A nanobody against clostridial sigma-28

A single tyrosine is the only aromatic residue in this site on the RNA polymerase sigma-28 factor from Clostridia. Around it lie hydrophobic helical surfaces and loops bearing charged side chains. The structures and outcomes described here are predictions from a structural model, plausible but unverified by experiment.

Target sequence: MSIYDPIGMDKEGNEISLIDVLGSNEEDISIRVENASEQKALLELVKKLTKREKMVLQLRYGLMNSPKRTQREIAKVLEISRSYVSRIEKKAIQKLMEEMKRIDPK

Starting nanobody: QVQLVESGGGLVRPGGSLRLSCAASGSISNLLFSGWYRQAPGKQRELVARILKDDFTYYADSVKGRFTISRDNAKNAVYLQMNSLKPEDTAVYYCNALDIGQGFTLYWGQGTQVTVSS

Structure prediction before any mutation:
């Protein structure tokens, strides 16, 4: 079963796939901080990620109460190579680091 | 569950040096950054130094050339070497770390006092 296969429809009649359920938006990435200003900064970091990057991070780190998955398992779910999963993960982390460099206070 | 513990603070004369350590107790999976902040009495907490996963470092202008942040991944520890200390460096120093392997959790330490005075 591919994560891109239709699994149903929303109330407006659009097809829904597993990828749409697992990690299509920012609230699917758990962010736990005590300070509202750091939480806002981290939410802005997540906004720089593509939908696929967010989903790889979610699956890699076991978000939404699921166990962490290996890059190989993620590759099977996404129907792409393990090396491509590795590149997506690295790119996501790189984007987060680049945004931190941009938002450091002066 | 992770706890950060700072150590190495104390009383030092102007021009002296201190080395702060921040050790994690517990499992850390994937840190995006670690950093040091300070808060002087009556002031807002300010970023002093940060080290990213790729070893890029940031320093506040007030400490550039005097402070050095470093990391030992084998020990899960972050350090702040503070040289040429000035009275205006007096503050409680806090470390933090963002673990993206724990749902983007930002951990804070409890703080260690640094006092620079005659």
């Amino acid at each position: 079963m591919s994560i891109y296969d239709p699994i149903g429809m929303d109330k407006e009649g659009n097809e829904i796939s597993l990828i749409d359920v697992l990690g299509s938006n920012e609230e699917d990435i758990s962010i736990r901080v005590e300070n509202a200003s750091e939480q806002k900064a981290l939410l802005e970091l997540v906004k720089k990620l593509t939908k696929r990057e967010k989903m790889v991070l979610q699956l890699r780190y076991g978000l939404m109460n699921s166990p962490k998955r290996t890059q190989r398992e993620i590759a099977k779910v996404l129907e792409i190579s393990r090396s491509y999963v590795s590149r997506i993960e690295k790119k996501a982390i790189q984007k987060l680091m680049e945004e931190m460099k941009r938002i450091d206070p002066k | 569950q992770v706890q950060l513990v700072e150590s190495g603070g104390g009383l030092v004369r102007p021009g002296g040096s201190l080395r702060l350590s921040c050790a994690a107790s517990g499992s850390i999976s994937n840190l995006l950054f670690s950093g040091w902040y300070r808060q002087a009495p009556g002031k807002q907490r300010e970023l002093v130094a940060r080290i990213l996963k790729d070893d890029f470092t940031y320093y506040a202008d007030s400490v550039k050339g005097r402070f050095t942040i470093s990391r030992d991944n084998a020990k899960n520890a972050v350090y702040l070497q503070m040289n040429s200390l000035k009275p205006e460096d007096t503050a409680v120093y806090y470390c933090n770390a963002l673990d993206i392997g724990q749902g983007f959790t930002l951990y804070w330490g409890q703080g260690t006092q640094v006092t620079v005075s005659s």

Numbering is sequential along each chain, with no antibody scheme. Replacements are always in the binder, and each variant is made from and compared with the incumbent, the best design so far.

Against the starting design, leucine 52 to phenylalanine in CDR2 is predicted to make a better binder. Both side chains rest on the target's Met97, Met100 and Lys101, and the broader ring probably covers this helical surface more fully. The variant becomes the incumbent.

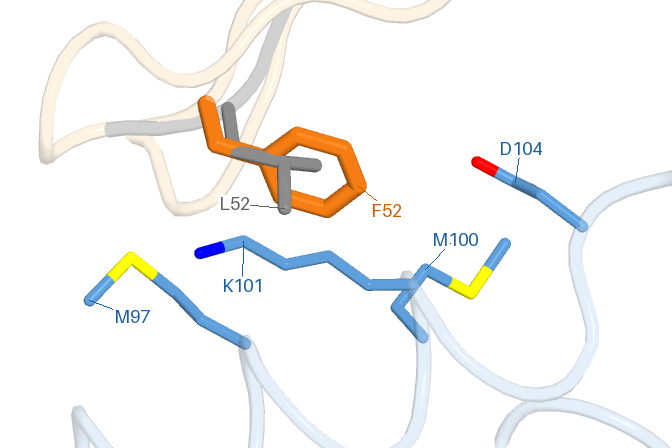
Leucine 52 to phenylalanine beside target Met97, Met100, Lys101 and Asp104, with the old side chain gray, the new one orange and target residues blue. Only one of the repeated predictions is pictured each time, with dashes for its possible hydrogen bonds; only those that persist from model to model count as bonds in the text.

For glycine 103 to alanine in CDR3, computed binding is about level with the incumbent's. Glycine grazes the target's Ser30, Ile31 and Arg32, and alanine only brushes Ile7 and Leu63, so the methyl group seems to add little. The incumbent stays.

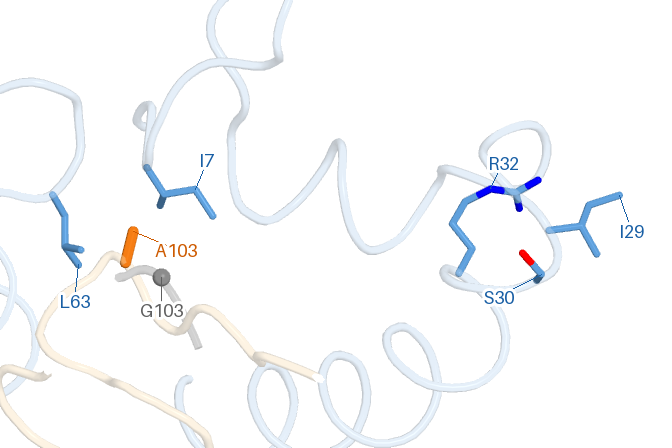
Glycine 103 to alanine, with target Ile7, Ile29, Ser30, Arg32 and Leu63.

With lysine 53 to methionine in CDR2, the complex is expected to form far less readily. Lysine lies against the target's Ile93, whereas the variant cannot be placed reliably on the target. That one contact does not explain so large a loss.

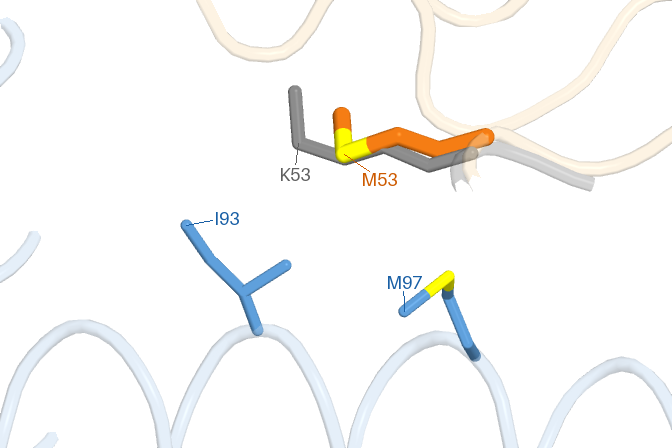
Lysine 53 to methionine, with target Ile93 and Met97.

Leucine 32 to glutamine in CDR1, paired with arginine 50 to tyrosine in CDR2, greatly underperforms the incumbent in the model. Leucine covers the target's Leu96 and Met97, and arginine forms a salt bridge with its Asp104. No dependable pose emerges, and either the lost hydrophobic contact or the lost charge could be responsible.

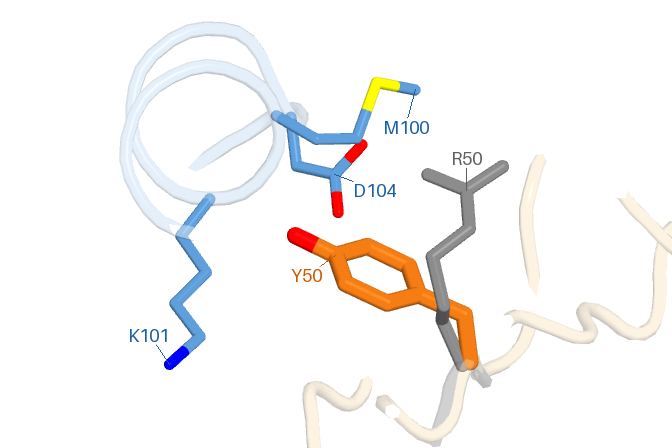
Arginine 50 to tyrosine, laid onto the earlier design's pose, with target Met100, Lys101 and Asp104.

Glycine 101 to glutamate in CDR3 is predicted to improve the binder. Glycine scarcely reaches the target's Tyr61 and Lys68, but glutamate packs against the tyrosine and makes a salt bridge and a backbone hydrogen bond with the lysine. The pose shifts, bringing the binder's Ile100 and Phe104 onto Tyr61 too. The charge pair plausibly anchors the loop, and this variant takes over as incumbent.

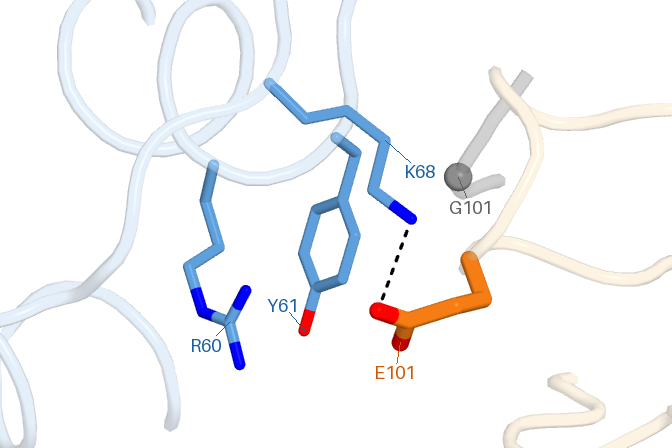
Glycine 101 to glutamate, with target Arg60, Tyr61 and Lys68.

For phenylalanine 52 to isoleucine with lysine 53 to methionine, modelled binding shows a large loss. Both original residues touch the target's Met97, and the variant has no reliable pose. Since methionine 53 was already very costly alone, isoleucine cannot be judged separately.

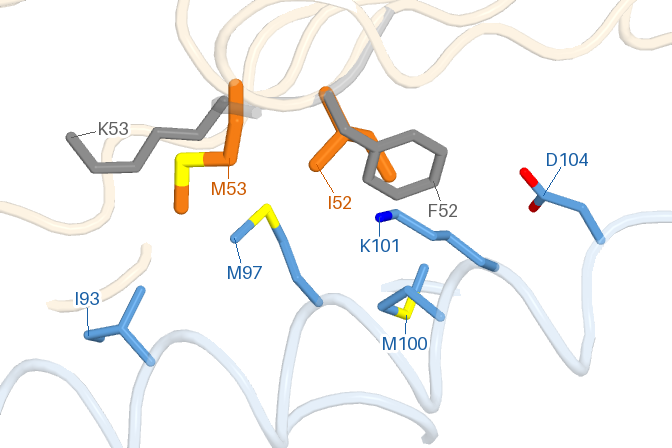
Phenylalanine 52 to isoleucine and lysine 53 to methionine, laid onto the earlier design's pose, with target Ile93, Met97, Met100, Lys101 and Asp104.

If phenylalanine 52 reverts to leucine while lysine 53 changes to methionine, the complex is expected to form much less readily. Again the model cannot settle on a pose. Leucine held the target's helix in the starting design, so the shared methionine is the likelier cause.

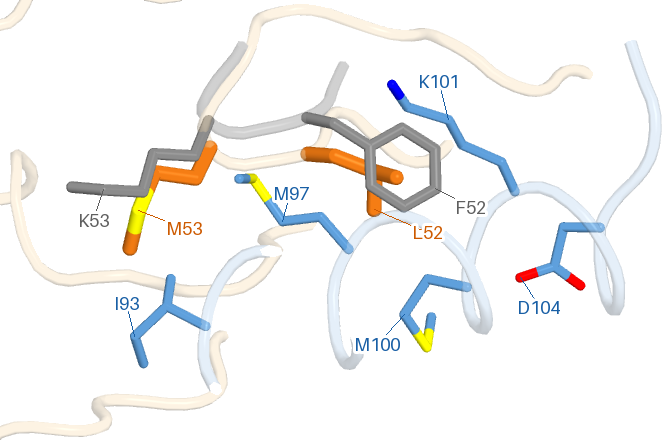
Phenylalanine 52 to leucine and lysine 53 to methionine, with target Ile93, Met97, Met100, Lys101 and Asp104.

Phenylalanine 56 to tyrosine in CDR2, together with glycine 103 to alanine, outperforms the incumbent in the prediction. Tyrosine keeps the ring's contact with the target's Lys101, while alanine gives up a backbone hydrogen bond to its Tyr61 and only skims the surface nearby. Alanine alone was neutral before, but in a different pose, so credit stays unassigned. Both replacements are carried forward.

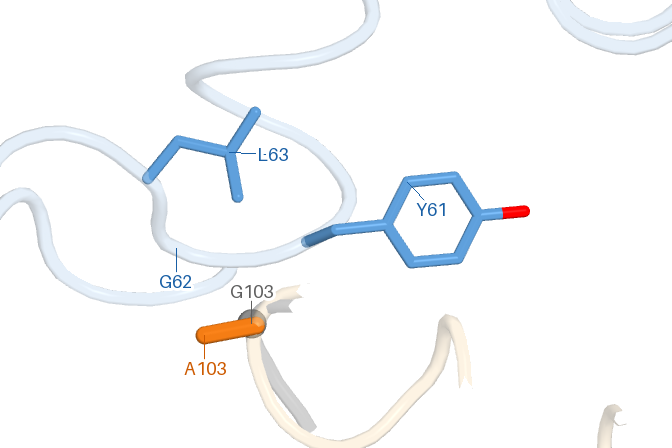
Glycine 103 to alanine, with target Tyr61, Gly62 and Leu63.

Leucine 31 to phenylalanine in CDR1 with tyrosine 58 to serine in CDR2 is predicted to give a better binder. Neither residue at 31 makes lasting target contact. Tyrosine 58 lies on the target's Asp104 and Pro105 and hydrogen bonds to the proline's backbone, whereas serine hydrogen bonds to Asp104. The binder's framework Leu47 and Lys64 now reach the target's Pro105 and Lys106, perhaps because serine leaves room, though neither replacement is tested alone. This becomes the incumbent.

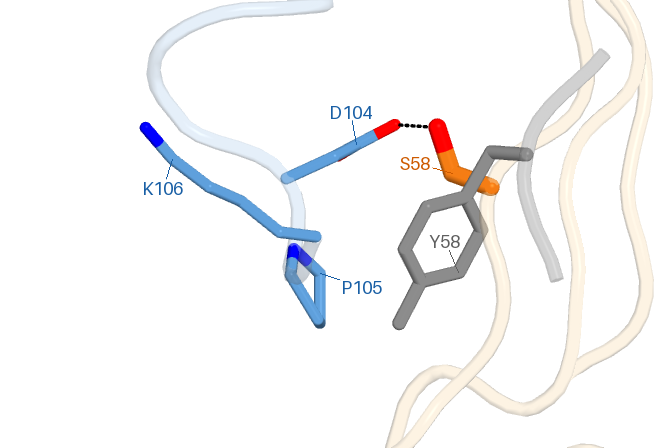
Tyrosine 58 to serine, with target Asp104, Pro105 and Lys106.

For arginine 50 to tyrosine alone, computed binding falls far below the incumbent's. Arginine lies along the target's Met100 and pairs with its Asp104, while the tyrosine variant has no trustworthy pose. A neutral ring cannot supply that salt bridge, which likely matters.

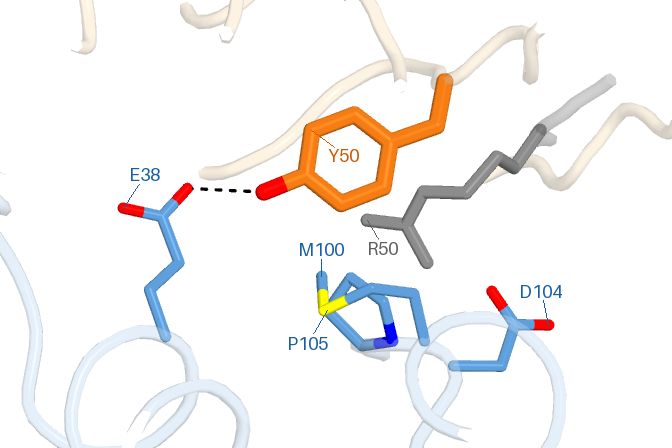
Arginine 50 to tyrosine, with target Glu38, Met100, Asp104 and Pro105.

With arginine 50 to serine, the complex is expected to form far less readily. Serine merely grazes the target's Pro105, and the hydrogen bonds from the binder's Ser58 and Lys64 vanish along with the salt bridge. Arginine appears to support the contacts around it.

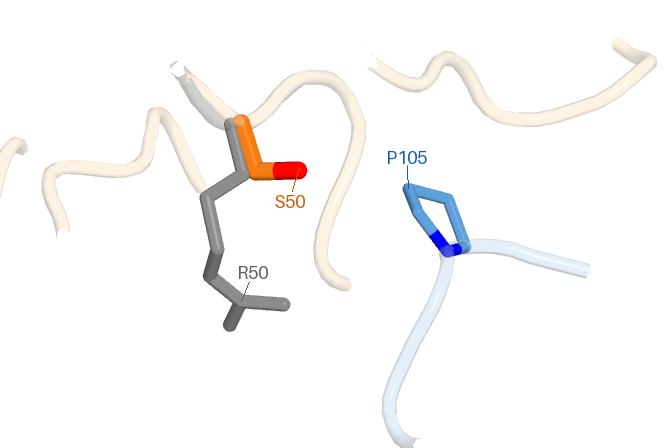
Arginine 50 to serine, with the old binder laid onto the new pose and target Pro105 drawn.

Phenylalanine 33 to threonine in CDR1 plus lysine 53 to tryptophan underperforms the incumbent in the model. Phenylalanine spans the target's Leu42 and Met100, but threonine reaches only Met100, and the binder's Leu98 also leaves Leu42. Position 53 hardly meets the target's Met97 before or after. Thinner hydrophobic cover may explain the loss, though tryptophan could contribute.

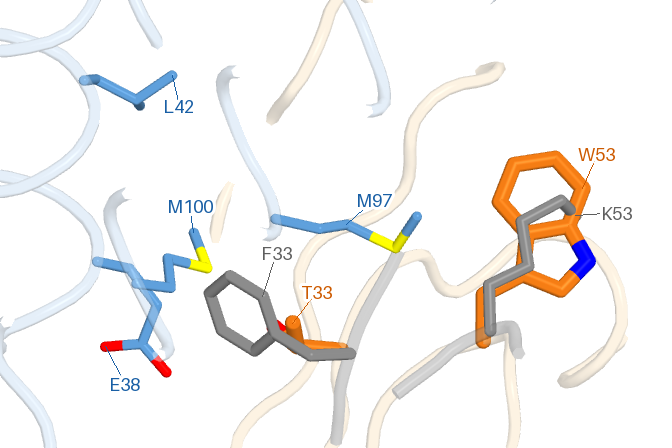
Phenylalanine 33 to threonine and lysine 53 to tryptophan, with target Glu38, Leu42, Met97 and Met100.

Aspartate 54 to asparagine in CDR2 with leucine 106 to tyrosine in CDR3 is predicted to leave a much poorer binder. Asparagine rests on the target's Met97, shedding both a like-charge approach to Glu98 and a salt bridge to Lys101. Tyrosine keeps leucine's contact with the target's Glu38, hydrogen bonds to it and reaches Val33. The lost bridge may outweigh these gains, but the replacements are not separated.

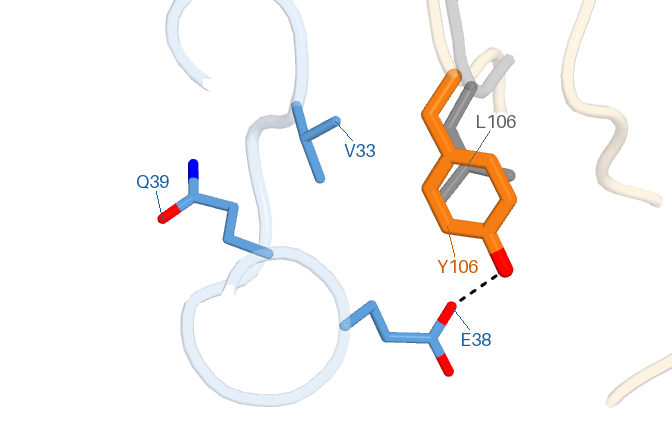
Leucine 106 to tyrosine, with target Val33, Glu38 and Gln39.

For isoleucine 100 to tyrosine with alanine 103 to leucine, both in CDR3, modelled binding drops sharply. Position 100 moves from the target's Tyr61 to its Ile93, and leucine, unlike the lightly touching alanine, presses on both. The pose shifts, and the binder's Glu101 and Arg50 lose packing against the target's Tyr61 and Asp104, respectively. The combined bulk probably displaces the loop.

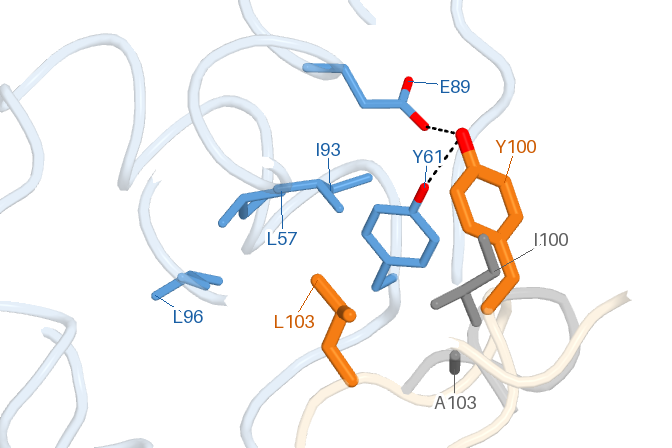
Isoleucine 100 to tyrosine and alanine 103 to leucine, with the old binder laid onto the new pose and target Leu57, Tyr61, Glu89, Ile93 and Leu96 drawn.

With arginine 50 to leucine, the complex is expected to form much less readily, and its pose is unresolved. Leucine might suit the target's Met100 but cannot pair with its Asp104. Aromatic, small polar and aliphatic replacements all fare badly here, pointing to arginine's charge and reach.

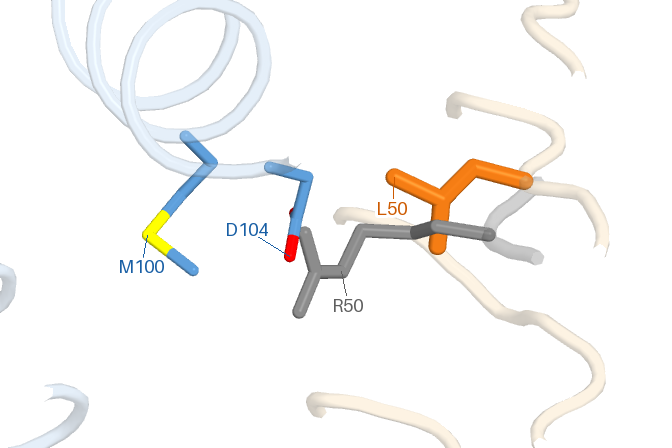
Arginine 50 to leucine, with target Met100 and Asp104.

Phenylalanine 33 to isoleucine with tyrosine 59 to phenylalanine in CDR2 trails the incumbent by far in the prediction. Like threonine, isoleucine keeps the target's Met100 but loses its Leu42, while either ring at 59 only brushes its Pro105. Position 33 may need a ring's reach, although it is never changed alone.

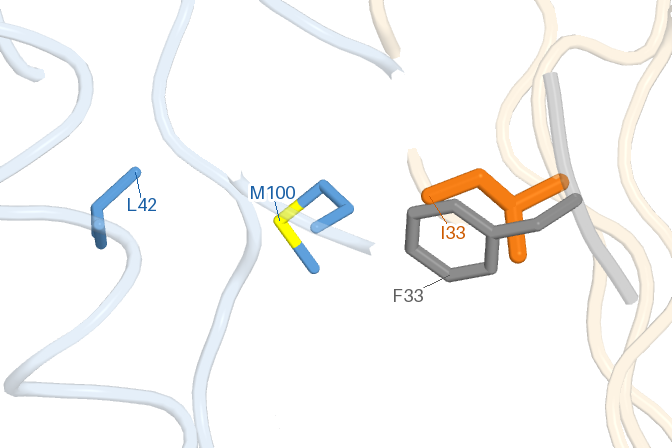
Phenylalanine 33 to isoleucine, with target Leu42 and Met100.

The best design carries Phe31, Phe52, Tyr56, Ser58, Glu101 and Ala103. It is predicted to bind far better than the start, with moderate confidence in the modelled interface.

Final sequence: QVQLVESGGGLVRPGGSLRLSCAASGSISNFLFSGWYRQAPGKQRELVARIFKDDYTSYADSVKGRFTISRDNAKNAVYLQMNSLKPEDTAVYYCNALDIEQAFTLYWGQGTQVTVSS

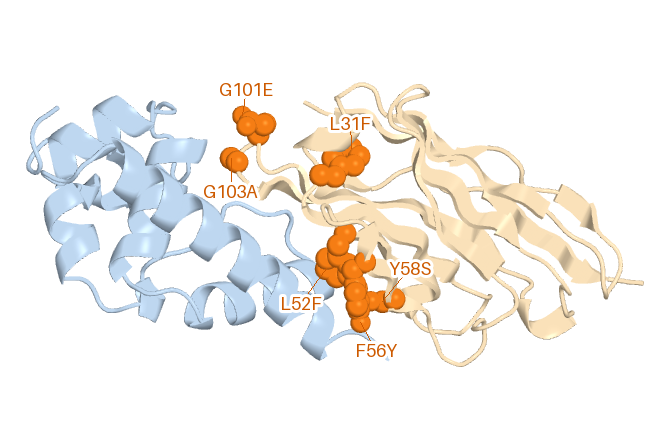
The final complex, with the target pale blue, the binder pale orange and side chains that differ from the start as orange spheres.

The predictions favor a hydrophobic center flanked by charge pairs. The binder's Phe52 covers the target's Met97 and Met100, its Phe33 spans Leu42 and Met100, and its Ile100 and Phe104 meet Tyr61. The target's Asp104 calls for arginine at binder position 50, its Lys68 for glutamate at 101, and its Lys101, less certainly, for aspartate at 54. A small hydroxyl side chain at 58 also appears to suit Asp104. The predictions argue against an uncharged residue at 50 and methionine at 53 and, on evidence from paired replacements only, against a smaller side chain at 33 or added bulk at both 100 and 103.